Swapping side chains on a nanobody against a FaeA/PapI regulator

The target is a FaeA/PapI family transcriptional regulator from Escherichia coli, possibly a single domain of the protein.

Target sequence: MKDVYNEIIIFISCQKNERKVEFLRKREIADAIGLTIYQTRSCLEALCSLGIVEKINTGKRISGVWGLR

Starting binder, a 125-residue nanobody: QVQLVESGGGVVQTGDSLMLSCTVSGHTSNIIYMGWFRQTPRKQREFVAAILSRSGVEIYGNSVKGRFTVSRDNAKNMVYLRMNSLKPEDTAVYFCAVAIPILSGAVTLNDPDYWGQGTQVTVSS

Predicted starting complex, target first:
């Protein structure tokens, strides 16, 4: 697994554990880790296919939020 | 194959500042974060702060945000914790810790792979 995947996992874990924020928008993750929106989507989709994260759709828009499974 | 040595603990007064240091040696090329945890006799070990290796992002436990600062010196493989505005509830054994990526699984914040011996910080009222 690439270092960037692990940093995303750790960042999400910190928000869940310390701030009780279980799900984050893609943009929040991208801004925190210093990635483009495209890079962040690619990483999150890969982590989702590995069963590590999950995506929750938040309405009729396709934009959703992401969290640890 | 990673060794961690903390220093800088001691007895201080409420409101004081203190800086902890941790030297990280051995096989360090795959560390995902370097950071700090603390332990009191009656509570589970608590996350304090860490720095993510690739991005340099600092992450903080809710109880210390705004008072503590984690930093690093990559040339020396050191990580630091500056603790400001210390309170009696910060009294604990502070542990330096590092996490290394797990190729087939998730790295969690609360399960680092290597720990130091700990250094006592005591804050008097």
């Amino acid at each position: 697994m690439k270092d960037v995947y692990n940093e995303i996992i750790i960042f999400i874990s910190c928000q869940k554990n310390e701030r009780k924020v279980e799900f984050l928008r893609k943009r929040e993750i991208a801004d925190a880790i210093g990635l483009t929106i495209y890079q962040t989507r690619s990483c999150l989709e890969a982590l989702c296919s590995l069963g590590i994260v999950e995506k929750i759709n938040t309405g009729k828009r396709i934009s959703g939020v992401w969290g640890l499974r | 194959q990673v060794q961690l040595v903390e220093s800088g603990g001691g007895v201080v007064q409420t409101g004081d500042s203190l800086m902890l240091s941790c030297t990280v040696s051995g096989h360090t090329s795959n560390i995902i974060y370097m950071g700090w945890f603390r332990q009191t006799p009656r509570k589970q070990r608590e996350f304090v702060a860490a720095i993510l290796s690739r991005s340099g992002v600092e992450i903080y436990g809710n109880s210390v945000k705004g008072r503590f600062t984690v930093s690093r010196d990559n040339a020396k493989n050191m990580v630091y914790l500056r603790m400001n505005s210390l309170k009696p509830e910060d009294t604990a054994v502070y542990f330096c810790a590092v996490a290394i990526p797990i190729l087939s699984g998730a790295v969690t914040l609360n399960d680092p792979d290597y720990w130091g011996q700990g250094t006592q910080v005591t804050v008097s009222s």

The site is mostly helical. It takes in the target's N-terminal stretch from Lys2 to Arg19, a second patch at Ala32 and Ile33, and Ile52 in a loop. Numbering is sequential along each chain, with no antibody scheme applied. Every structure and binding effect here is a computer prediction, not a measurement. Each mutant is built on the running best and compared with it, beginning with the starting binder.

What does swapping the binder's Thr108 to Val in CDR3 do? Prediction: the swap is neutral. Valine keeps threonine's shape but has a methyl in place of the hydroxyl. Both only graze the target's Ile10, so there is probably little to gain from a greasier side chain. The starting binder stays.

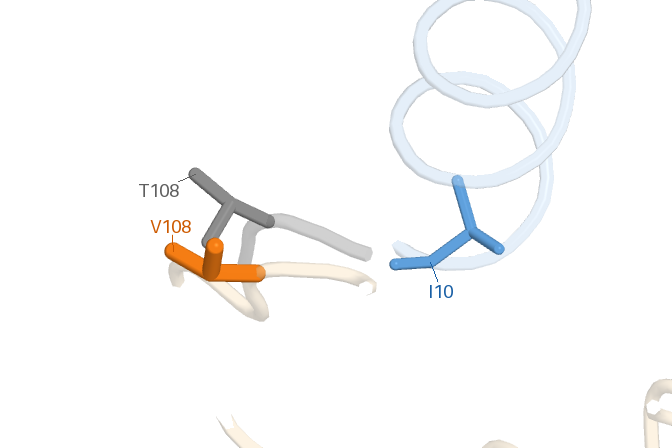
Thr108 to Val beside the target's Ile10, with the old side chain in gray, the new one in orange and target residues in blue. Here and below, any dashes link polar atoms that lie close in one sampled model; only those that persist from model to model count as bonds in the text.

How about Ser55 to Leu in CDR2, with Asn110 to Leu in CDR3? Prediction: no real change, and neither swap is kept. Ser55 hydrogen bonds to the target's Glu7 through both backbone and side chain. Leucine gives that up and just brushes the target's Ile33 and Gly34, while the binder's Ser53 also lets go of Glu7. Leu110 sits more snugly against the target's Asn17, which may offset the loss.

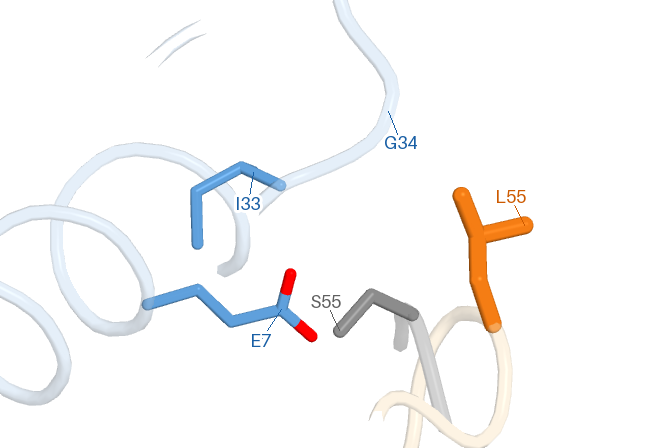
Ser55 to Leu, with the target's Glu7, Ile33 and Gly34.

What happens when Asp113 goes to Ser in CDR3? Prediction: the effect is positive, and this mutant becomes the running best. Neither residue makes lasting contact with the target, though the binder's Leu109 now rests against the target's Ile10. Removing the charge may let the loop settle differently, but the contacts offer no direct explanation.

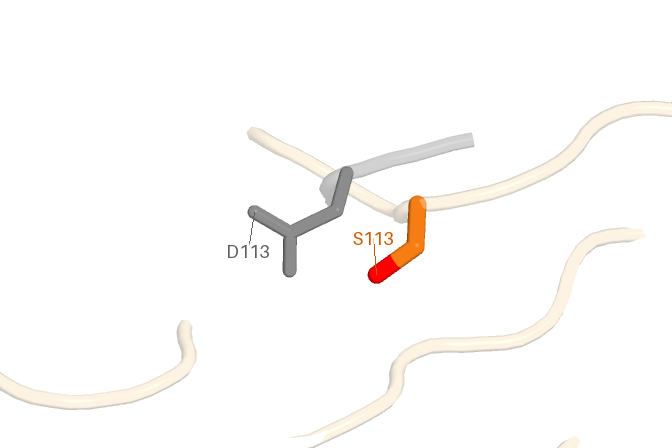
Asp113 to Ser, with no target residue near enough to draw.

What comes of Val57 to Tyr in CDR2, together with Ala106 to Phe in CDR3? Prediction: the pair is expected to help, and both swaps carry forward. Ala106 reached only the target's Ile9, whereas the phenyl ring lies among Lys2, Tyr5, Asn6, Ile9 and Ile52, a largely nonpolar surface that suits it. Tyr57 trades the target's Ile33 for Phe11 and Ala32 and hydrogen bonds to Gln15.

Elsewhere, the backbones of the binder's Ile102 and Gly105 bond to the target's Lys2. The binder's Lys65 gains a salt bridge to the target's Glu18 as Asn62 loses its bond there. Fuller packing is a likely reason for the gain, but the credit cannot be divided between the swaps.

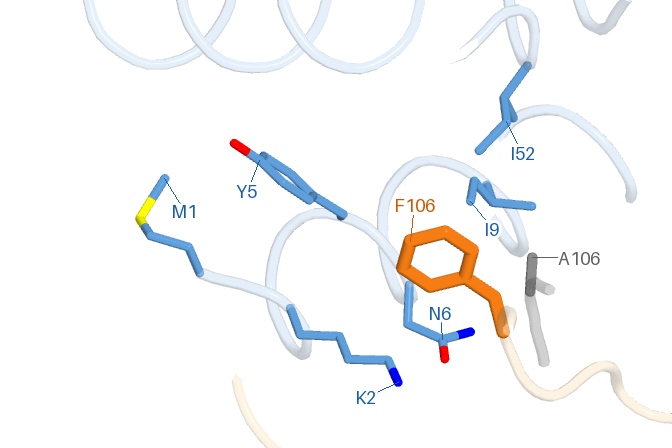
Ala106 to Phe among the target's Met1, Lys2, Tyr5, Asn6, Ile9 and Ile52.

What about Ser55 to Asp on its own? Prediction: the swap is strongly deleterious and is dropped. Serine bonds to the target's Glu7 and by now also touches Ile33. With aspartate, no reliable bound arrangement emerges, so there are no new contacts to read. A plausible cause is repulsion, since a carboxylate replaces a hydrogen bond donor right beside Glu7.

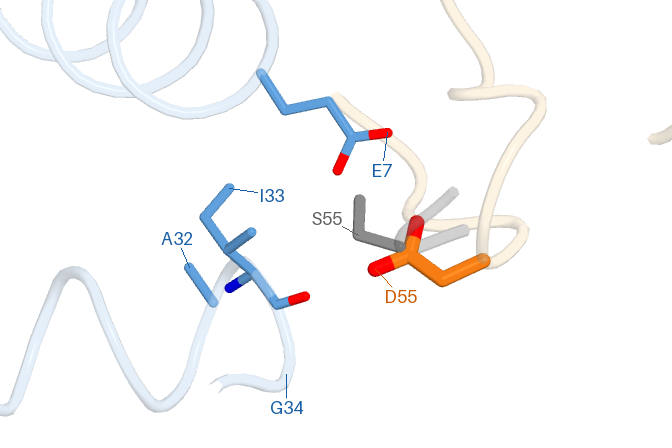
Ser55 to Asp, with the target's Glu7, Ala32, Ile33 and Gly34.

How does Ser55 to Tyr fare alongside Phe106 to Leu? Prediction: the effect is large and negative, so the running best stands. Tyr55 leans on the target's Ile33 and Gly34 with no bond to Glu7. Leu106 holds the target's Ile9 and Ile52 but misses Lys2, Tyr5 and Asn6, and the binder's Ile102 loses its bond to Lys2. Both loops give something up, and either could be responsible.

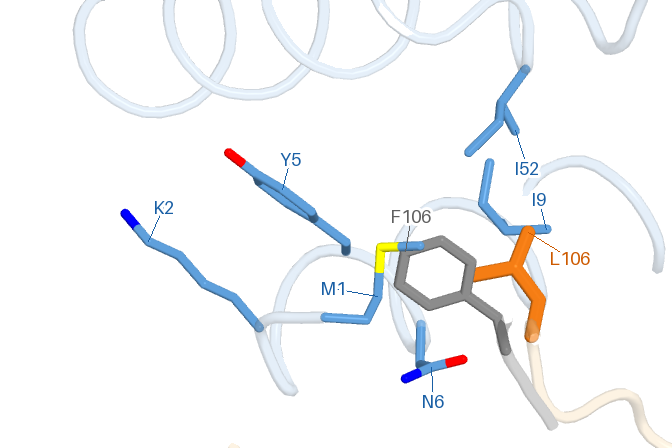
Phe106 to Leu, with the target's Met1, Lys2, Tyr5, Asn6, Ile9 and Ile52.

What follows from Ile32 to Tyr in CDR1, plus Ile102 to Leu in CDR3? Prediction: the pair is expected to hurt badly and is discarded. Tyr32 meets the target's Asp3 and Asn6, just as isoleucine did. However, the backbone bonds from binder positions 102 and 105 to the target's Lys2 vanish, as does Ser53's bond to Glu7. The binder's Arg54 gains a salt bridge to Glu7, apparently too little to compensate.

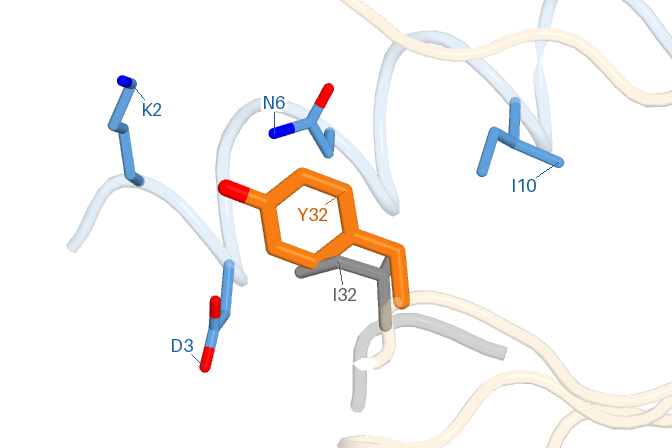
Ile32 to Tyr, near the target's Lys2, Asp3, Asn6 and Ile10.

What if Ser55 goes to Arg and Ser104, in CDR3, to Glu? Prediction: the two together are neutral and are not carried forward. Arg55 leaves the target's Glu7 but bonds to the backbone of Asp31 and lies along Ile33 and Gly34. The binder's Arg54 also shifts toward that patch, so new contacts may replace the old. Glu104 makes only glancing contact with the target's Lys2, where serine had no steady partner.

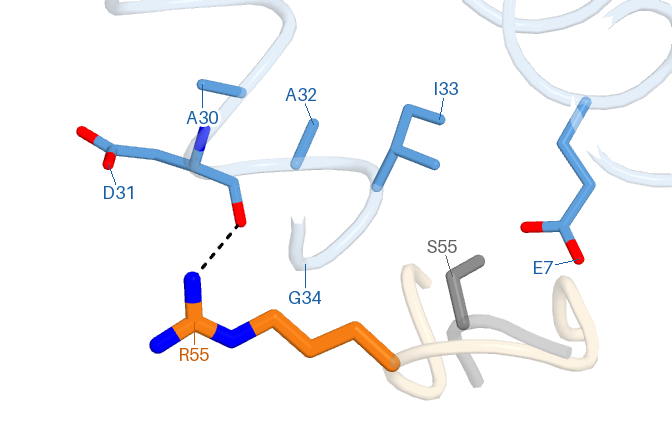
Ser55 to Arg, with the target's Glu7 and Ala30 through Gly34.

What is the effect of Tyr57 to Leu, with Leu103 to Ala in CDR3? Prediction: this mutant is beneficial and takes over as the running best. Leu57 keeps the nonpolar contact with the target's Phe11 and Ala32, so tyrosine's bond to Gln15 looks dispensable. Position 103 skims the target's Lys2 before and after. The binder's Asn62 regains its bond to the target's Glu18, while Lys65 loses its salt bridge and sits near the like-charged Arg19. These mixed changes do not clearly account for the gain.

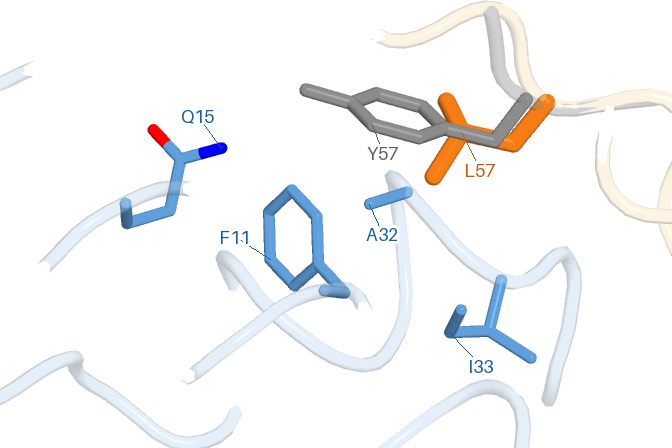
Tyr57 to Leu, with the target's Phe11, Gln15, Ala32 and Ile33.

Within CDR2, how do Ser53 to Ile and Leu57 to Asp play out? Prediction: the effect is strongly negative, and both are dropped. Ile53 loses serine's backbone bond to the target's Glu7. Asp57 still touches the target's Ala32 but no longer Phe11, as might be expected of a charge on a greasy patch. The binder's Arg54 forms a salt bridge to Glu7 without rescuing the mutant.

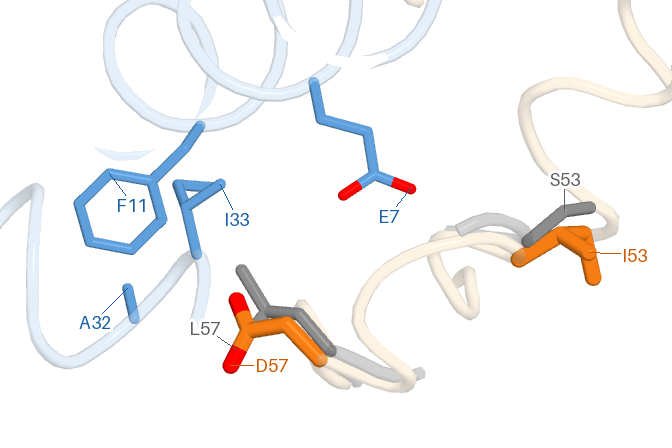
Ser53 to Ile and Leu57 to Asp, with the target's Glu7, Phe11, Ala32 and Ile33.

What about Leu52 to Ile in CDR2, with Ile102 to Leu? Prediction: the pair is expected to hurt, and it is not kept. Ile52 still lies against the target's Glu7 and Ile10, but the backbones of the binder's Ser53, Arg54 and Ser55 all release Glu7. Leu102 again lacks the bond to the target's Lys2. Moving a side-chain branch point may be enough to reshape either loop.

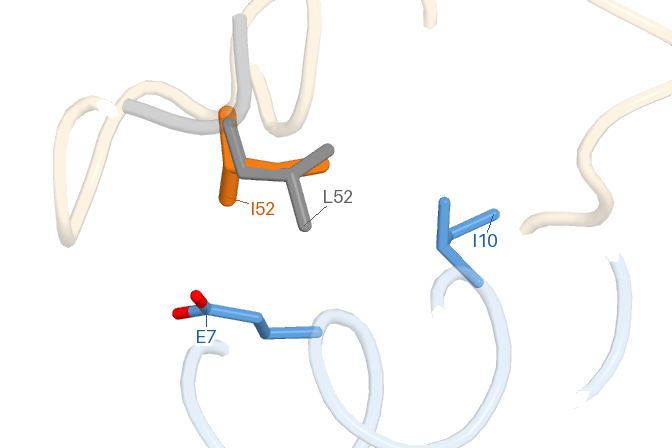
Leu52 to Ile, beside the target's Glu7 and Ile10.

How does CDR3 respond to Phe106 to Tyr and Val107 to Phe? Prediction: the mutant is deleterious, leaving the running best in place. Tyr106 covers much the same surface, exchanging the target's Asn6 for Leu50, and Phe107 keeps valine's backbone bond to Asn6. The binder's Gly105 comes away from the target's Lys2, and Leu52 from Ile10, perhaps because the extra bulk nudges the loops.

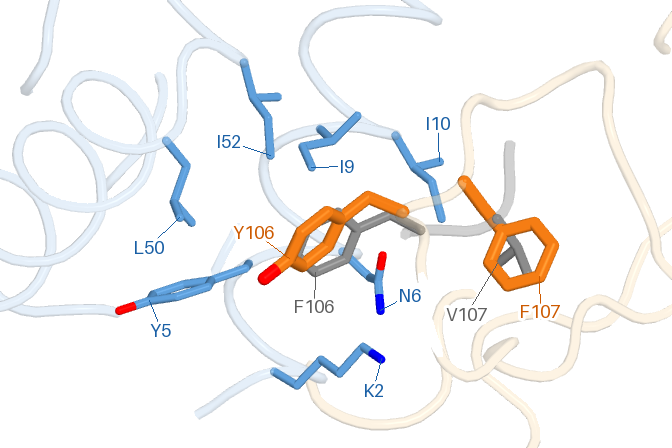
Phe106 to Tyr and Val107 to Phe, with the target's Lys2, Tyr5, Asn6, Ile9, Ile10, Leu50 and Ile52.

And Phe106 to Tyr paired with Ala103 to Pro? Prediction: there is no appreciable difference, so the running best stays. Tyrosine reproduces phenylalanine's contacts, and proline, like alanine, scarcely reaches the target's Lys2. The added hydroxyl seems tolerable, which points suspicion toward Phe107 in the previous mutant without proving it.

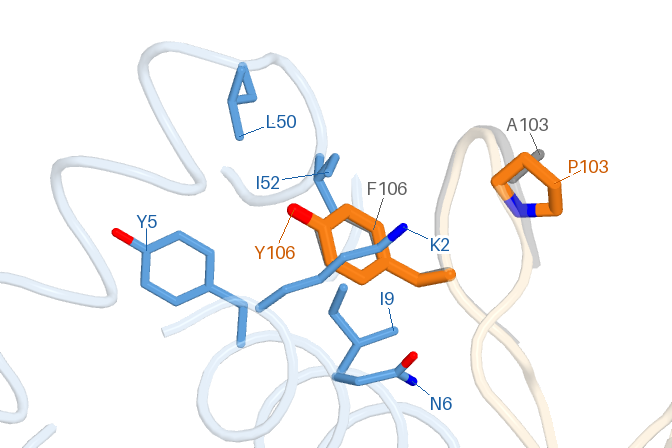
Ala103 to Pro and Phe106 to Tyr, with the target's Lys2, Tyr5, Asn6, Ile9, Leu50 and Ile52.

What do Ile32 to Leu and Ser55 to Asn bring? Prediction: the effect is negative, and neither is kept. Leu32 adds the target's Ile10 to its contacts with Asp3 and Asn6. Asn55 turns from the target's Glu7 to bond with the backbones of Ala32 and Ile33. The binder's Ser53 and Arg54 lose their backbone bonds to Glu7 too, which may outweigh the salt bridge Arg54 forms with it.

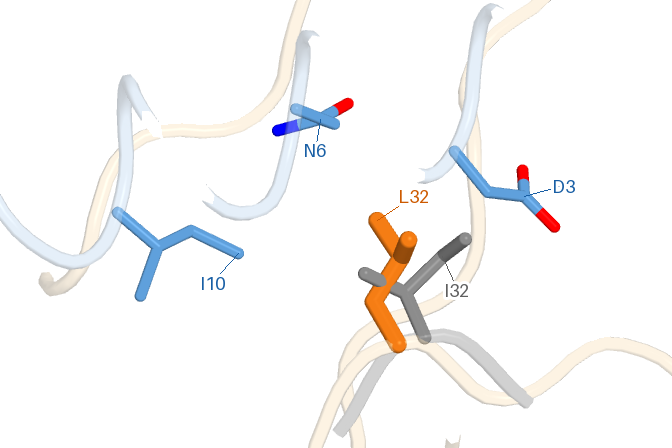
Ile32 to Leu, with the target's Asp3, Asn6 and Ile10.

What happens with Ser53 to Asn and Ser55 to Arg? Prediction: this pair is expected to hurt and is set aside. Neither new residue keeps serine's bonding to the target's Glu7. Arg55 touches only the target's Gly34, without the bond to Asp31 it made in the earlier neutral mutant. That missing compensation could explain the difference, as could Asn53 itself.

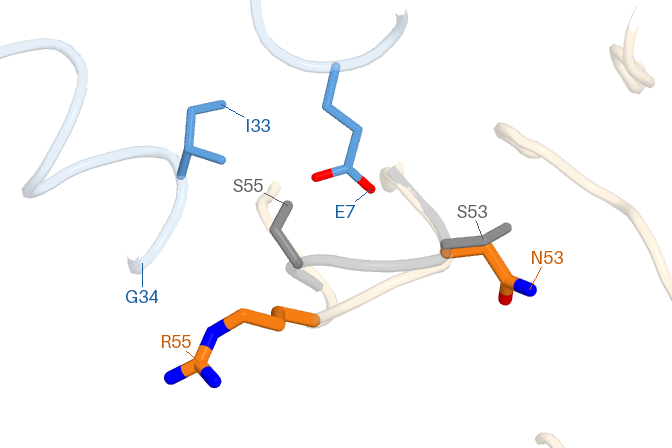
Ser53 to Asn and Ser55 to Arg, with the target's Glu7, Ile33 and Gly34.

How about Arg54 to Leu in CDR2, with Phe106 to Tyr? Prediction: the combination is neutral and does not replace the running best. Leu54 retains the backbone bond to the target's Glu7 and the contact with Val4, and adds Asp3. Tyr106 loses touch with the target's Lys2 but holds the rest of its patch. A positive charge at position 54 appears unnecessary, even amid acidic neighbors.

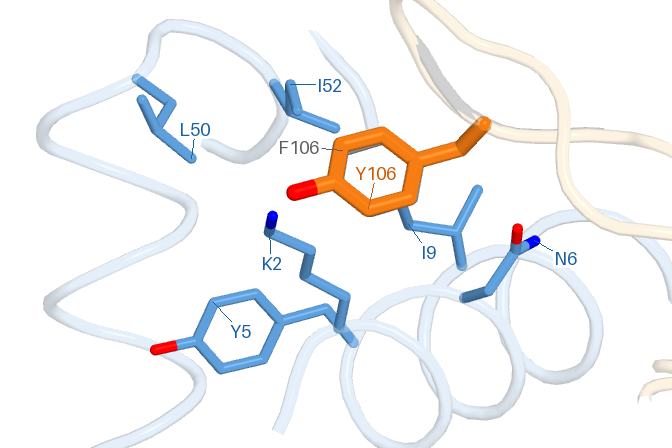
Phe106 to Tyr, with the target's Lys2, Tyr5, Asn6, Ile9, Leu50 and Ile52.

Where do Ser55 to His and Ile102 to Tyr lead? Prediction: they are expected to hurt severely, and both are dropped. Tyr102 preserves the backbone bond to the target's Lys2, but His55 keeps only the contact with Ile33. The binder's Ser53 also releases the target's Glu7, and Leu57 slips off Phe11. The visible damage centers on CDR2, although Tyr102 may contribute.

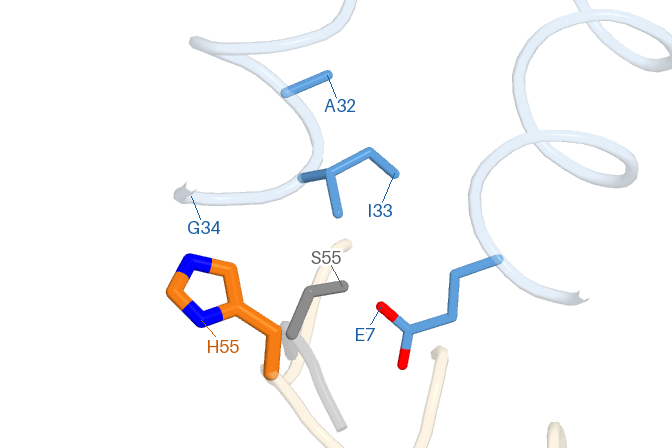
Ser55 to His, with the target's Glu7, Ala32, Ile33 and Gly34.

What about Ser55 to Asn with Leu109 to Ile in CDR3? Prediction: the effect is heavily negative, so the running best is unchanged. Ile109 extends from the target's Ile10 to Ser13 and Cys14, with a backbone bond to Ser13. Asn55 bonds to the backbone of the target's Ile33, and binder positions 53 to 55 again lose their backbone hold on Glu7. Extra contacts elsewhere do not seem to pay for that.

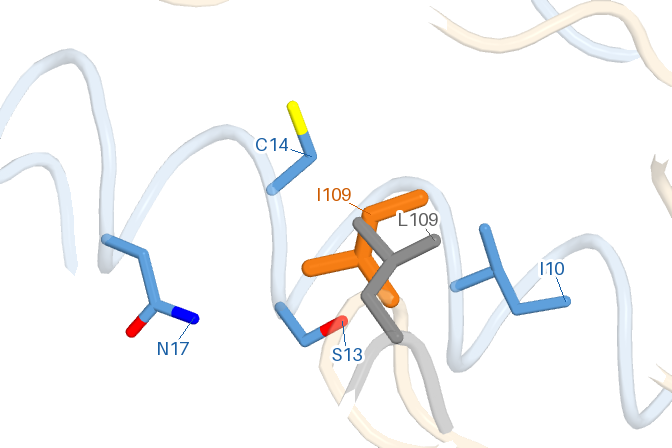
Leu109 to Ile, with the target's Ile10, Ser13, Cys14 and Asn17.

How does Arg54 to Val do alongside Leu109 to Ile? Prediction: the mutant is deleterious and is not kept. Val54 maintains the backbone bond to the target's Glu7 and nestles against it, but leaves Val4, which both arginine and leucine reached. Ile109 touches the target's Ile10 as leucine did, while the binder's Gly105 loses its bond to Lys2. Either swap could be the cause.

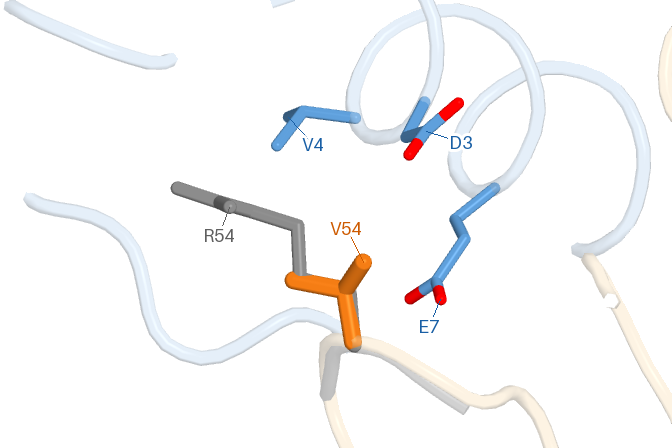
Arg54 to Val, with the target's Asp3, Val4 and Glu7.

The overall best is the mutant that introduced Leu57 and Ala103. Relative to the start it carries Val57 to Leu, Leu103 to Ala, Ala106 to Phe and Asp113 to Ser. It is predicted to be a large improvement, with a confidently modelled interface.

Final sequence: QVQLVESGGGVVQTGDSLMLSCTVSGHTSNIIYMGWFRQTPRKQREFVAAILSRSGLEIYGNSVKGRFTVSRDNAKNMVYLRMNSLKPEDTAVYFCAVAIPIASGFVTLNDPSYWGQGTQVTVSS

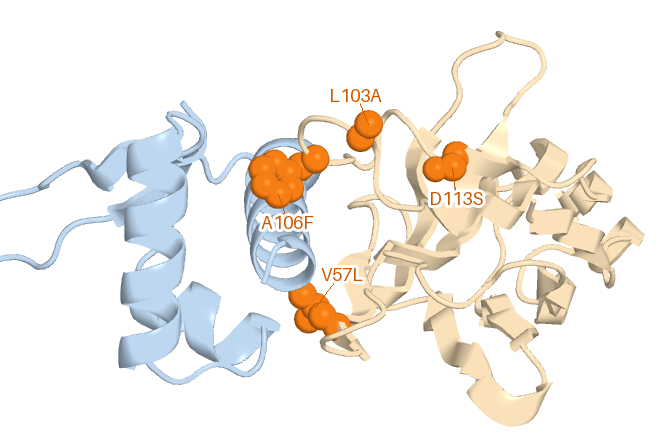
The final complex, with the target in pale blue, the binder in pale orange and side chains that differ from the start as orange spheres.

So what does this target want? The predictions favor a CDR2 that cradles the target's Glu7 with the backbones of positions 53 to 55, with serine at 53 and 55 and Leu52 alongside. Position 54 accepts arginine or leucine, both long enough to reach the target's Val4. Leucine at 57 suits the target's Phe11 and Ala32.

In CDR3, they favor an aromatic ring at 106 for the patch around the target's Tyr5, Ile9 and Ile52. The binder's Ile102 and Gly105 offer their backbones to the target's Lys2, and Val107 its backbone to Asn6. Serine is preferred to aspartate at 113. The binder's Tyr33 and Leu109 cover the target's Ile10, and Ile32 rests on Asp3 and Asn6.

The clearest thing to avoid is aspartate at 55. Other replacements there at best break even, with leucine or arginine and only in company. Paired swaps also caution against a charge at 57, leucine at 102 or 106, and bulk at 53 or 107. Above all, the predictions favor preserving the backbone hydrogen bonds to Glu7, since mutants that trade them for a salt bridge consistently fall behind.